Q: A lone tyrosine sits among the lysines, cysteines and aliphatic side chains of this site on bacterial large ribosomal subunit protein uL24. What does such a surface ask of a nanobody?

The target is: MKIKKGDNVMVLKGKDRGKKGKVQQVFPREGKLVVEGMNMRKKHIKAKRAGEKGQIVHTAGRMDGSNVALVCPKCSKPTRIGSAVQGSKKYRSCKNCKAIIDL

The starting nanobody is: EVQLVESGGGVVQPGGSLRLSCAASGFTISDHAMYWYRQAAGIERELIAAIFSEGRIEYVDSVKGRFTISRDNSENTMYLQMNSLRAEDTGLYYCATWLPVDDDDREIYWGQGTLVTVSS

This is the structural model for those sequences.
């Protein structure tokens, strides 16, 4: 998975289409991620003590990595990610502006 | 065949100026991000400046305000104007770019470098 924690991304599909947010967490083996403010879900928090009421909170749910695009930090446009090799080092490249993202 | 040829290096006093050139062939420089690196003795090459395909420019802090990257697309040549040179700017200067080798992958191409010596 080429998207990393801390990247700025744009949602490509669903109710949040066109919105941008920061990646909070990635799940590389599942190809999923959590984006701040996106895929918000109601979660019922159980009361911790007898006699207290539970709460409903809104939390960002997991999203499929294929439904987001990196917002390139160099050109500020949504982009696909390529790779760029320097000896044994491998960097991410922006397919739009061709800049090396990780430099 | 892709080639990058640096020129314009030399010996200057502190506070002096030099203008480096990077003549490219085998590709169009305006289609890619172009970079200047430098290498002092005993140190790894360090990125110092970049000019992107759309014309945006970035510098590292140590050269900002003293160095100016530019390009002439009709000559397929990139430049580095270096002013207010310091002893710490001494080193071998390289231009570089990443060019595609397949659909998703790029590899770096270097010139052979031009030597800049700043000495009192």
């Amino acid at each position: 998975m080429k998207i990393k924690k801390g990247d700025n991304v744009m949602v490509l599909k669903g109710k949040d289409r066109g919105k941008k947010g920061k990646v909070q967490q990635v799940f590389p083996r599942e190809g999923k991620l959590v984006v701040e403010g996106m895929n918000m879900r109601k979660k019922h928090i159980k009361a911790k003590r007898a006699g207290e009421k539970g709460q409903i909170v809104h939390t960002a749910g997991r999203m499929d990595g294929s439904n987001v695009a990196l917002v390139c930090p160099k050109c500020s446009k949504p982009t696909r990610i390529g790779s760029a090799v320097q000896g044994s080092k491998k960097y991410r490249s922006c397919k739009n502006c061709k800049a090396i993202i990780d430099l | 065949e892709v080639q990058l040829v640096e020129s314009g290096g030399g010996v200057v006093q502190p506070g002096g100026s030099l203008r480096l050139s990077c003549a490219a062939s085998g590709f169009t420089i305006s289609d890619h991000a172009m970079y200047w690196y430098r290498q002092a003795a005993g140190i790894e090459r360090e990125l110092i400046a970049a000019i992107f395909s759309e014309g945006r420019i970035e510098y590292v802090d140590s050269v900002k305000g003293r160095f100016t990257i530019s390009r002439d697309n009709s000559e397929n040549t990139m430049y580095l104007q270096m002013n207010s040179l310091r002893a710490e700017d001494t080193g071998l200067y390289y231009c570089a770019t990443w060019l595609p080798v397949d659909d998703d992958d790029r590899e770096i191409y270097w010139g052979q470098g031009t030597l800049v010596t700043v000495s009192s």

A: Replacements offer clues, each judged against the working design, meaning the best so far. All structures and binding effects here are predictions, with no nanobody made or assayed. Numbering is sequential along each chain, without an antibody scheme.

Q: The binder's Ser53, in CDR2, only grazes target Cys97. What does Ser53→Trp do?

A: Predicted affinity decreases. No reliable pose emerges, but tryptophan may be too bulky so close to the target's loop.

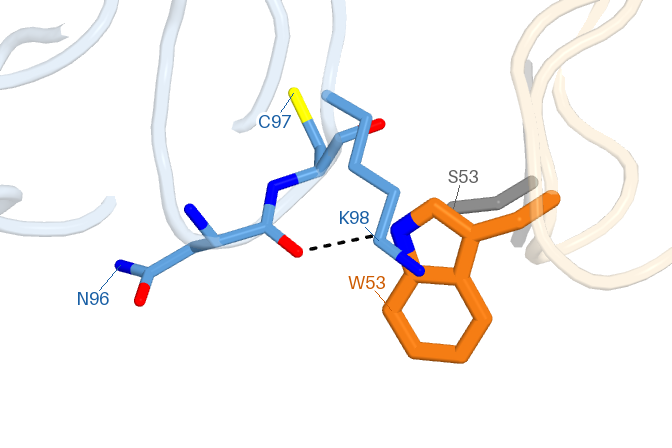
Ser53→Trp near target Asn96, Cys97 and Lys98, with the old side chain gray, the new one orange and target residues blue. Only one of the repeated predictions is pictured each time, with dashes for its possible hydrogen bonds; a bond that most other predictions lack is treated as absent in the text.

Q: Trp98 in CDR3 rests against target Ala84, Tyr91, Ile100 and Leu103, and hydrogen-bonds to Val85's backbone. What about Trp98→Tyr?

A: This is a poorer predicted binder, with an uncertain placement. Tyrosine's hydroxyl may be ill suited to that largely nonpolar patch.

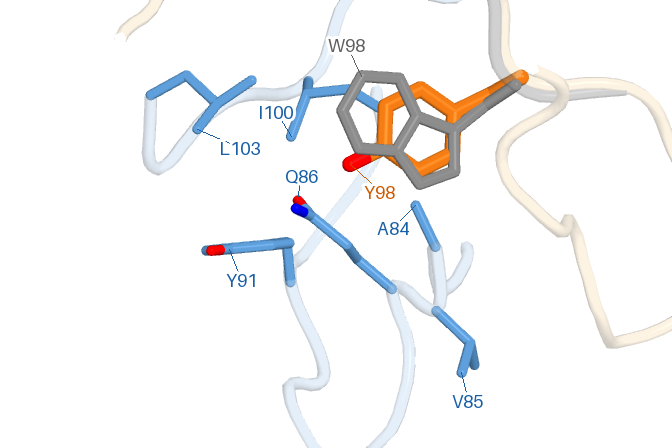
Trp98→Tyr, laid onto the earlier pose, with target Ala84, Tyr91, Ile100 and Leu103.

Q: Arg106 in CDR3 pairs backbone to backbone with target Ser83 and Val85, and touches Ala84 and Lys98. How does Arg106→Tyr fare?

A: It is predicted to be harmful, and no dependable complex results. A rigid ring may fit beside the target strand less easily than flexible arginine.

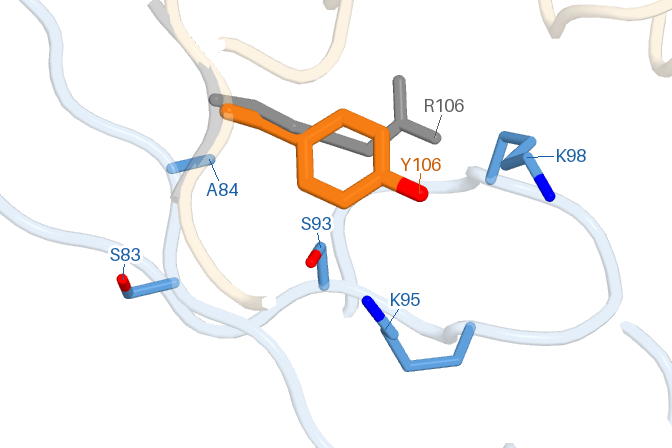
Arg106→Tyr with target Ser83, Ala84 and Lys98.

Q: Ala33 in CDR1 just brushes target Ala99. What happens with Ala33→Leu?

A: Predicted affinity decreases sharply. The new contacts are uncertain, though there is probably little room for a larger side chain.

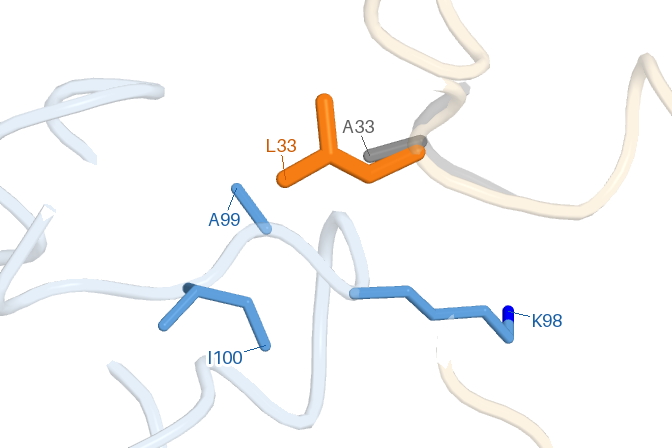
Ala33→Leu, laid onto the earlier pose, with target Lys98, Ala99 and Ile100.

Q: Ile108 in CDR3 bonds through its backbone to that of target Val85 and leans on Gln86. And Ile108→Ser?

A: The design is a poorer predicted binder, without a settled pose. Serine probably offers too little surface to cover target Gln86.

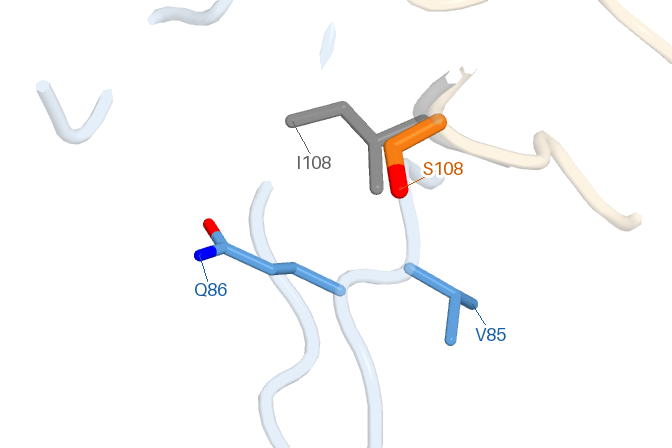
Ile108→Ser, laid onto the earlier pose, with target Val85 and Gln86.

Q: What about Ile108→Ala, at the same spot beside target Val85 and Gln86?

A: Predicted affinity decreases here too, and the placement is again unclear. Since alanine is nonpolar, the shared problem seems to be losing isoleucine's bulk and its preference for an extended backbone.

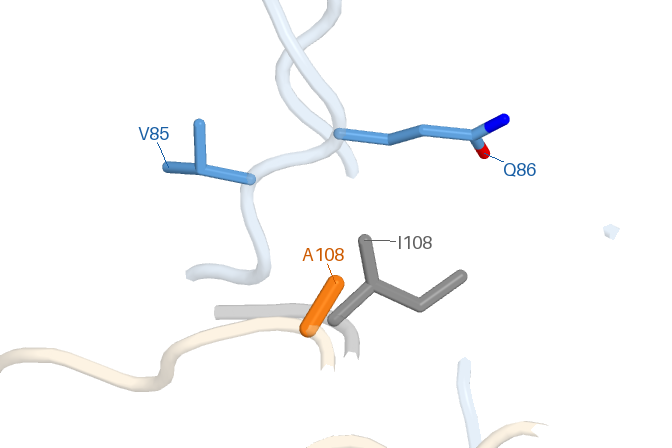
Ile108→Ala, laid onto the earlier pose, with target Val85 and Gln86.

Q: Glu107 in CDR3 hardly reaches target Val85. What comes of Glu107→Ile?

A: Predicted affinity is about unchanged, so the start remains the working design. The nanobody adopts a different pose, in which the isoleucine has no consistent target contact, so this says little about the local chemistry.

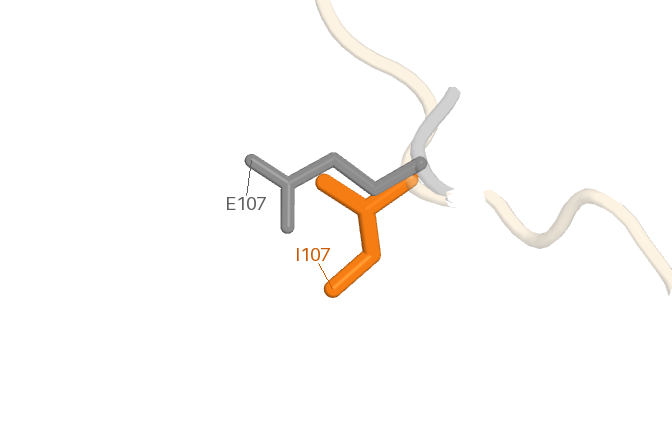
Glu107→Ile, with the old binder laid onto the new pose and no target residue near enough to draw.

Q: How does Arg106→Ile do, where the arginine runs along target Ser83, Ala84 and Val85 and meets Lys98?

A: It gives a far poorer predicted binder that cannot be placed reliably. With tyrosine also disfavored, the position may need a long, flexible, polar side chain.

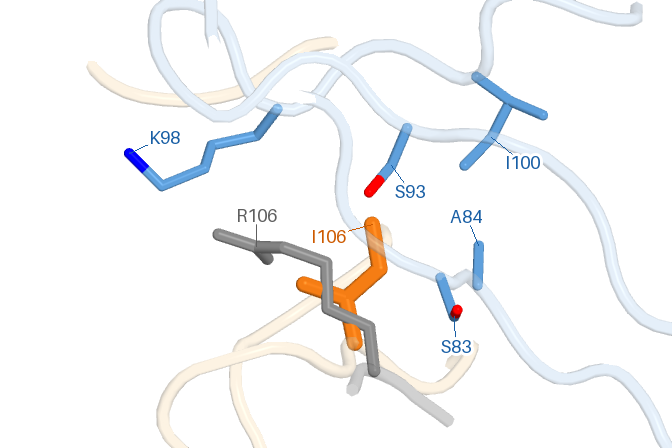
Arg106→Ile with target Ser83, Ala84, Lys98 and Ile100.

Q: His32 in CDR1 makes glancing contact with target Lys98. What does His32→Glu do?

A: Predicted affinity increases, and Glu32 joins the working design. It too only skims that lysine, so direct contacts do not explain the gain. A negative charge may be attracted to this lysine-rich surface from a distance.

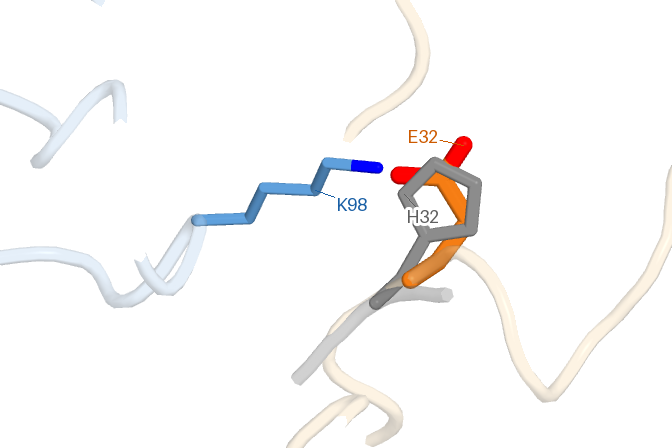
His32→Glu beside target Lys98.

Q: With Glu32 in place, the binder's Ile108 still meets target Val85 and Gln86. How does Ile108→Ala fare now?

A: It is predicted to be very harmful relative to the new working design. No trustworthy pose appears, and the added charge evidently cannot make up for the missing bulk.

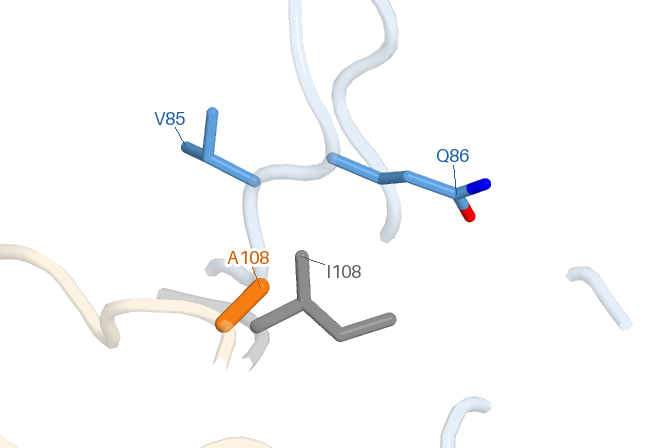
Ile108→Ala, overlaid on the earlier pose, beside target Val85 and Gln86.

Q: Tyr35 in CDR1 lies against target Ile100 and hydrogen-bonds to its backbone. What about Tyr35→Val?

A: Predicted affinity decreases steeply. The arrangement is unresolved, but valine has neither tyrosine's reach nor a side-chain group for that bond.

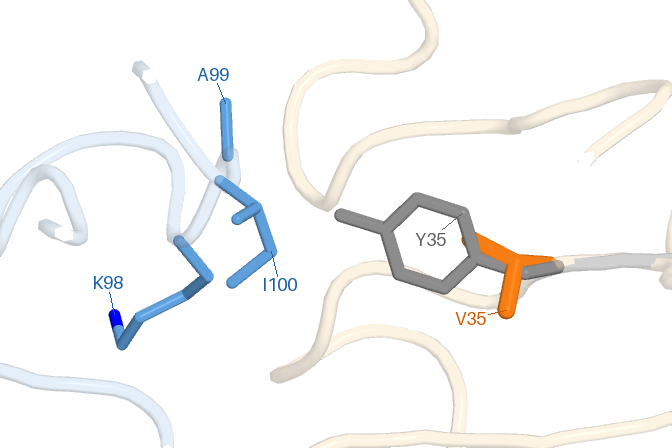
Tyr35→Val with target Lys98, Ala99 and Ile100.

Q: Phe52 in CDR2 sits against target Ala99. What follows from Phe52→Arg?

A: The result is a much poorer predicted binder with no clear pose. A long, positive side chain may be crowded here, or repelled by target Lys74.

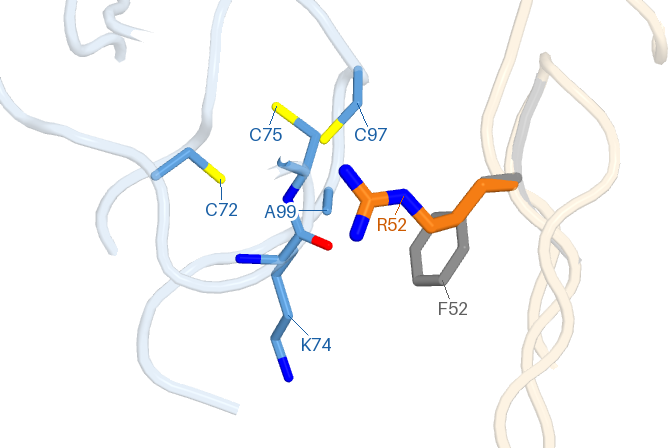
Phe52→Arg, laid onto the earlier pose, with target Lys74, Cys75, Cys97 and Ala99.

Q: And Tyr35→Phe, at the residue that hydrogen-bonds to target Ile100?

A: It is predicted to be very harmful. Its contacts cannot be read reliably, but only the hydroxyl is removed, which points to the hydrogen bond as the important feature.

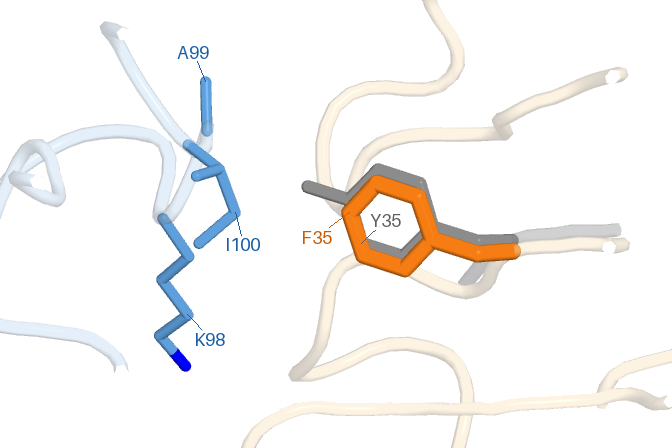
Tyr35→Phe with target Lys98, Ala99 and Ile100.

Q: What does Tyr35→Gln do at that same contact with target Ile100?

A: Predicted affinity again decreases greatly, leaving the pose in doubt. Glutamine can form hydrogen bonds, but is probably too short and flexible to stand in for a hydroxyl held out on a ring.

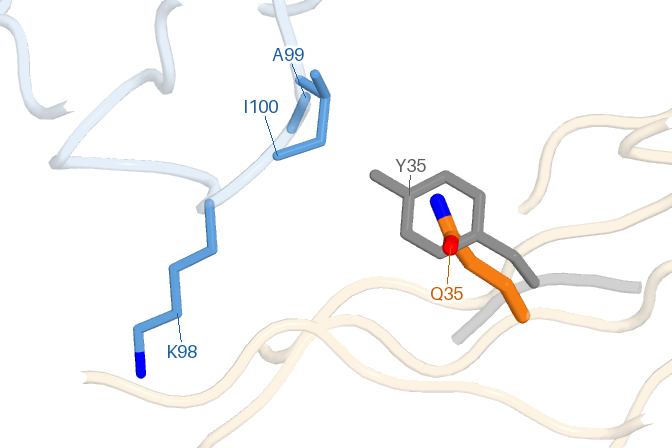
Tyr35→Gln with target Lys98, Ala99 and Ile100.

Q: Asp105 in CDR3 hydrogen-bonds to target Ser83. How does Asp105→Leu fare?

A: This is a better predicted binder and becomes the working design, keeping Glu32. Leucine lies against target Ser83 and Val85, and the binder's Glu107 now also rests on that valine. Covering the strand's nonpolar surface seems worth more than the lost hydrogen bond.

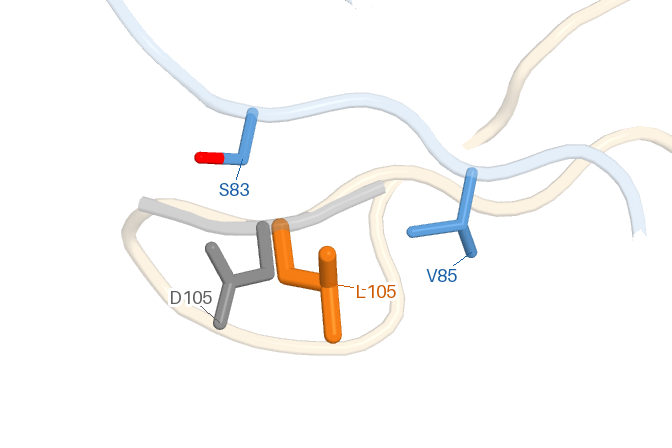
Asp105→Leu with target Ser83 and Val85.

Q: The binder's Ser53 still only grazes target Cys97. What about Ser53→Thr?

A: It is predicted to be harmless, but brings no gain and is not kept. Threonine touches target Lys98. There appears to be room for an extra methyl group, though not for tryptophan's rings.

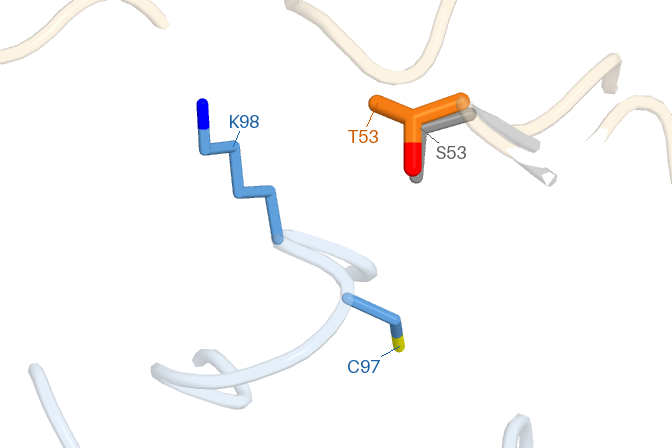
Ser53→Thr with target Cys97 and Lys98.

Q: What happens with Trp98→Ile, where the tryptophan covers target Ala84, Tyr91, Ile100 and Leu103 and bonds to Val85?

A: Predicted affinity decreases sharply, and no convincing pose is found. Being nonpolar is apparently not enough, as isoleucine probably cannot span the patch the way a broad ring does.

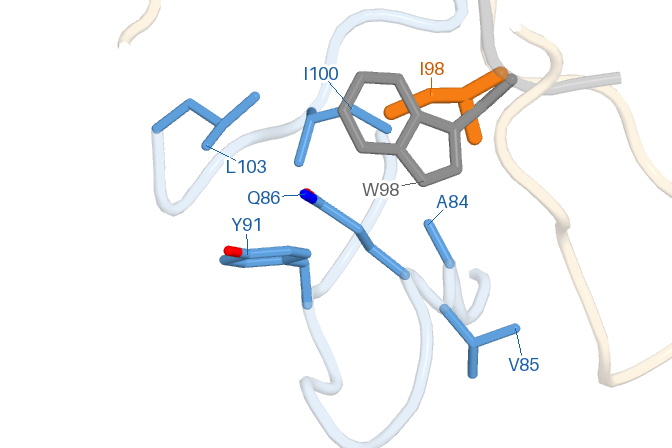
Trp98→Ile, laid onto the earlier pose, with target Ala84, Tyr91, Ile100 and Leu103.

Q: And Phe52→Asn, replacing the ring that rests on target Ala99?

A: It is predicted to be helpful, and Asn52 joins Glu32 and Leu105 in the working design. The asparagine hydrogen-bonds to the backbone of target Lys74 and touches Cys97. The binder's Ala33 now meets target Lys98 and Ala99, while its Ser53 pairs backbones with target Cys97. In exchange, the binder's Asp31 loses a hydrogen bond to target Lys98, and its Arg56 lets go of target Lys74. A compact, neutral, polar residue may let CDR2 settle closer than phenylalanine or arginine allows.

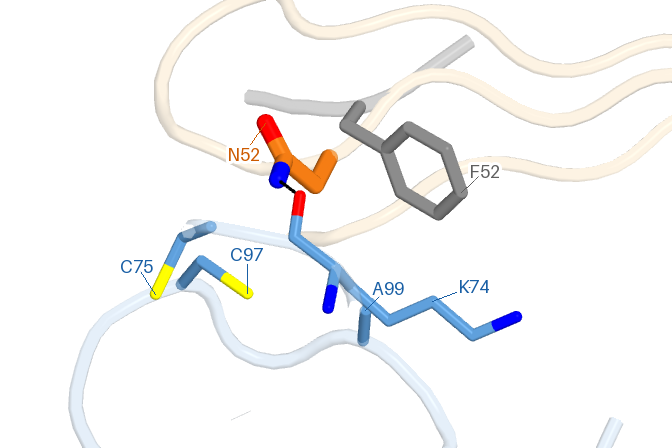
Phe52→Asn with target Lys74, Cys75, Cys97 and Ala99.

Q: The binder's Trp98 retains its patch around target Tyr91 and its bond to Val85. What does Trp98→Phe do?

A: Predicted affinity stays about level, so tryptophan remains. Phenylalanine contacts target Ala84, Gln86, Ile100 and Leu103, without the Tyr91 contact or the Val85 bond. The binder's Tyr37 gains a hydrogen bond to target Gln86, while its Leu105 loses contact with target Val85. Taken with tyrosine and isoleucine, this suggests that the patch favors an aromatic ring without a hydroxyl.

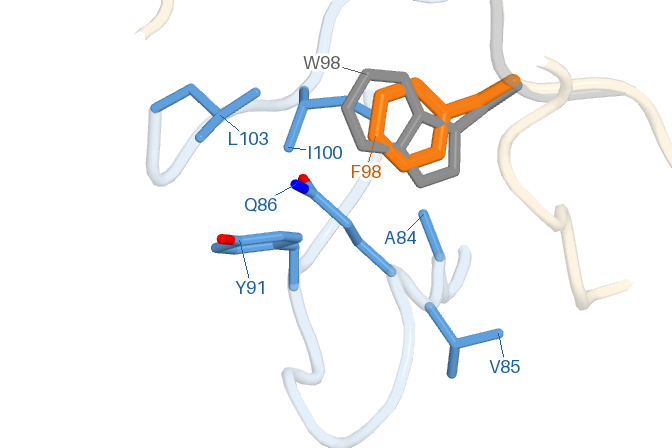
Trp98→Phe with target Ala84, Gln86, Tyr91, Ile100 and Leu103.

Q: Which design is best overall?

A: The one combining His32→Glu, Phe52→Asn and Asp105→Leu. It is a far better predicted binder than the start, and its interface is modelled with confidence.

Its sequence is: EVQLVESGGGVVQPGGSLRLSCAASGFTISDEAMYWYRQAAGIERELIAAINSEGRIEYVDSVKGRFTISRDNSENTMYLQMNSLRAEDTGLYYCATWLPVDDDLREIYWGQGTLVTVSS

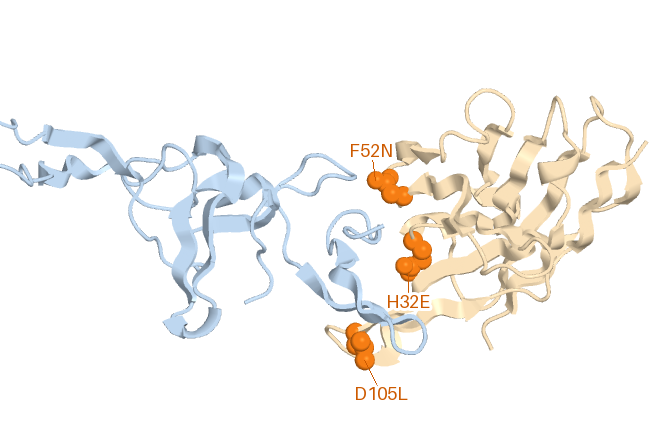
The whole final complex, with the target pale blue, the binder pale orange and side chains that differ from the start as orange spheres.

Q: So what does this target want from a binder?

A: The predictions favor a CDR3 that pairs its backbone, at positions 104, 106 and 108, with target Ser83 and Val85. Along that stretch they prefer nonpolar leucine at 105, flexible arginine at 106 and bulky isoleucine at 108. They also favor tryptophan or phenylalanine at binder position 98 over the nonpolar patch, and tyrosine at 35 to reach the backbone of target Ile100.

Near the target's cysteine-bearing loops, the predictions favor small residues at binder positions 33 and 53 and compact, polar asparagine at 52. Acidic residues appear to suit the lysines: the binder's Glu54, Glu58 and Asp104 form modelled salt bridges with target Lys77, Lys74 and Lys95, respectively, and its Glu32 lies near target Lys98.

On the binder, the predictions argue against large side chains at 33 or 53, losing the tyrosine hydroxyl at 35, arginine at 52, tyrosine or isoleucine at either 98 or 106, and a small residue at 108.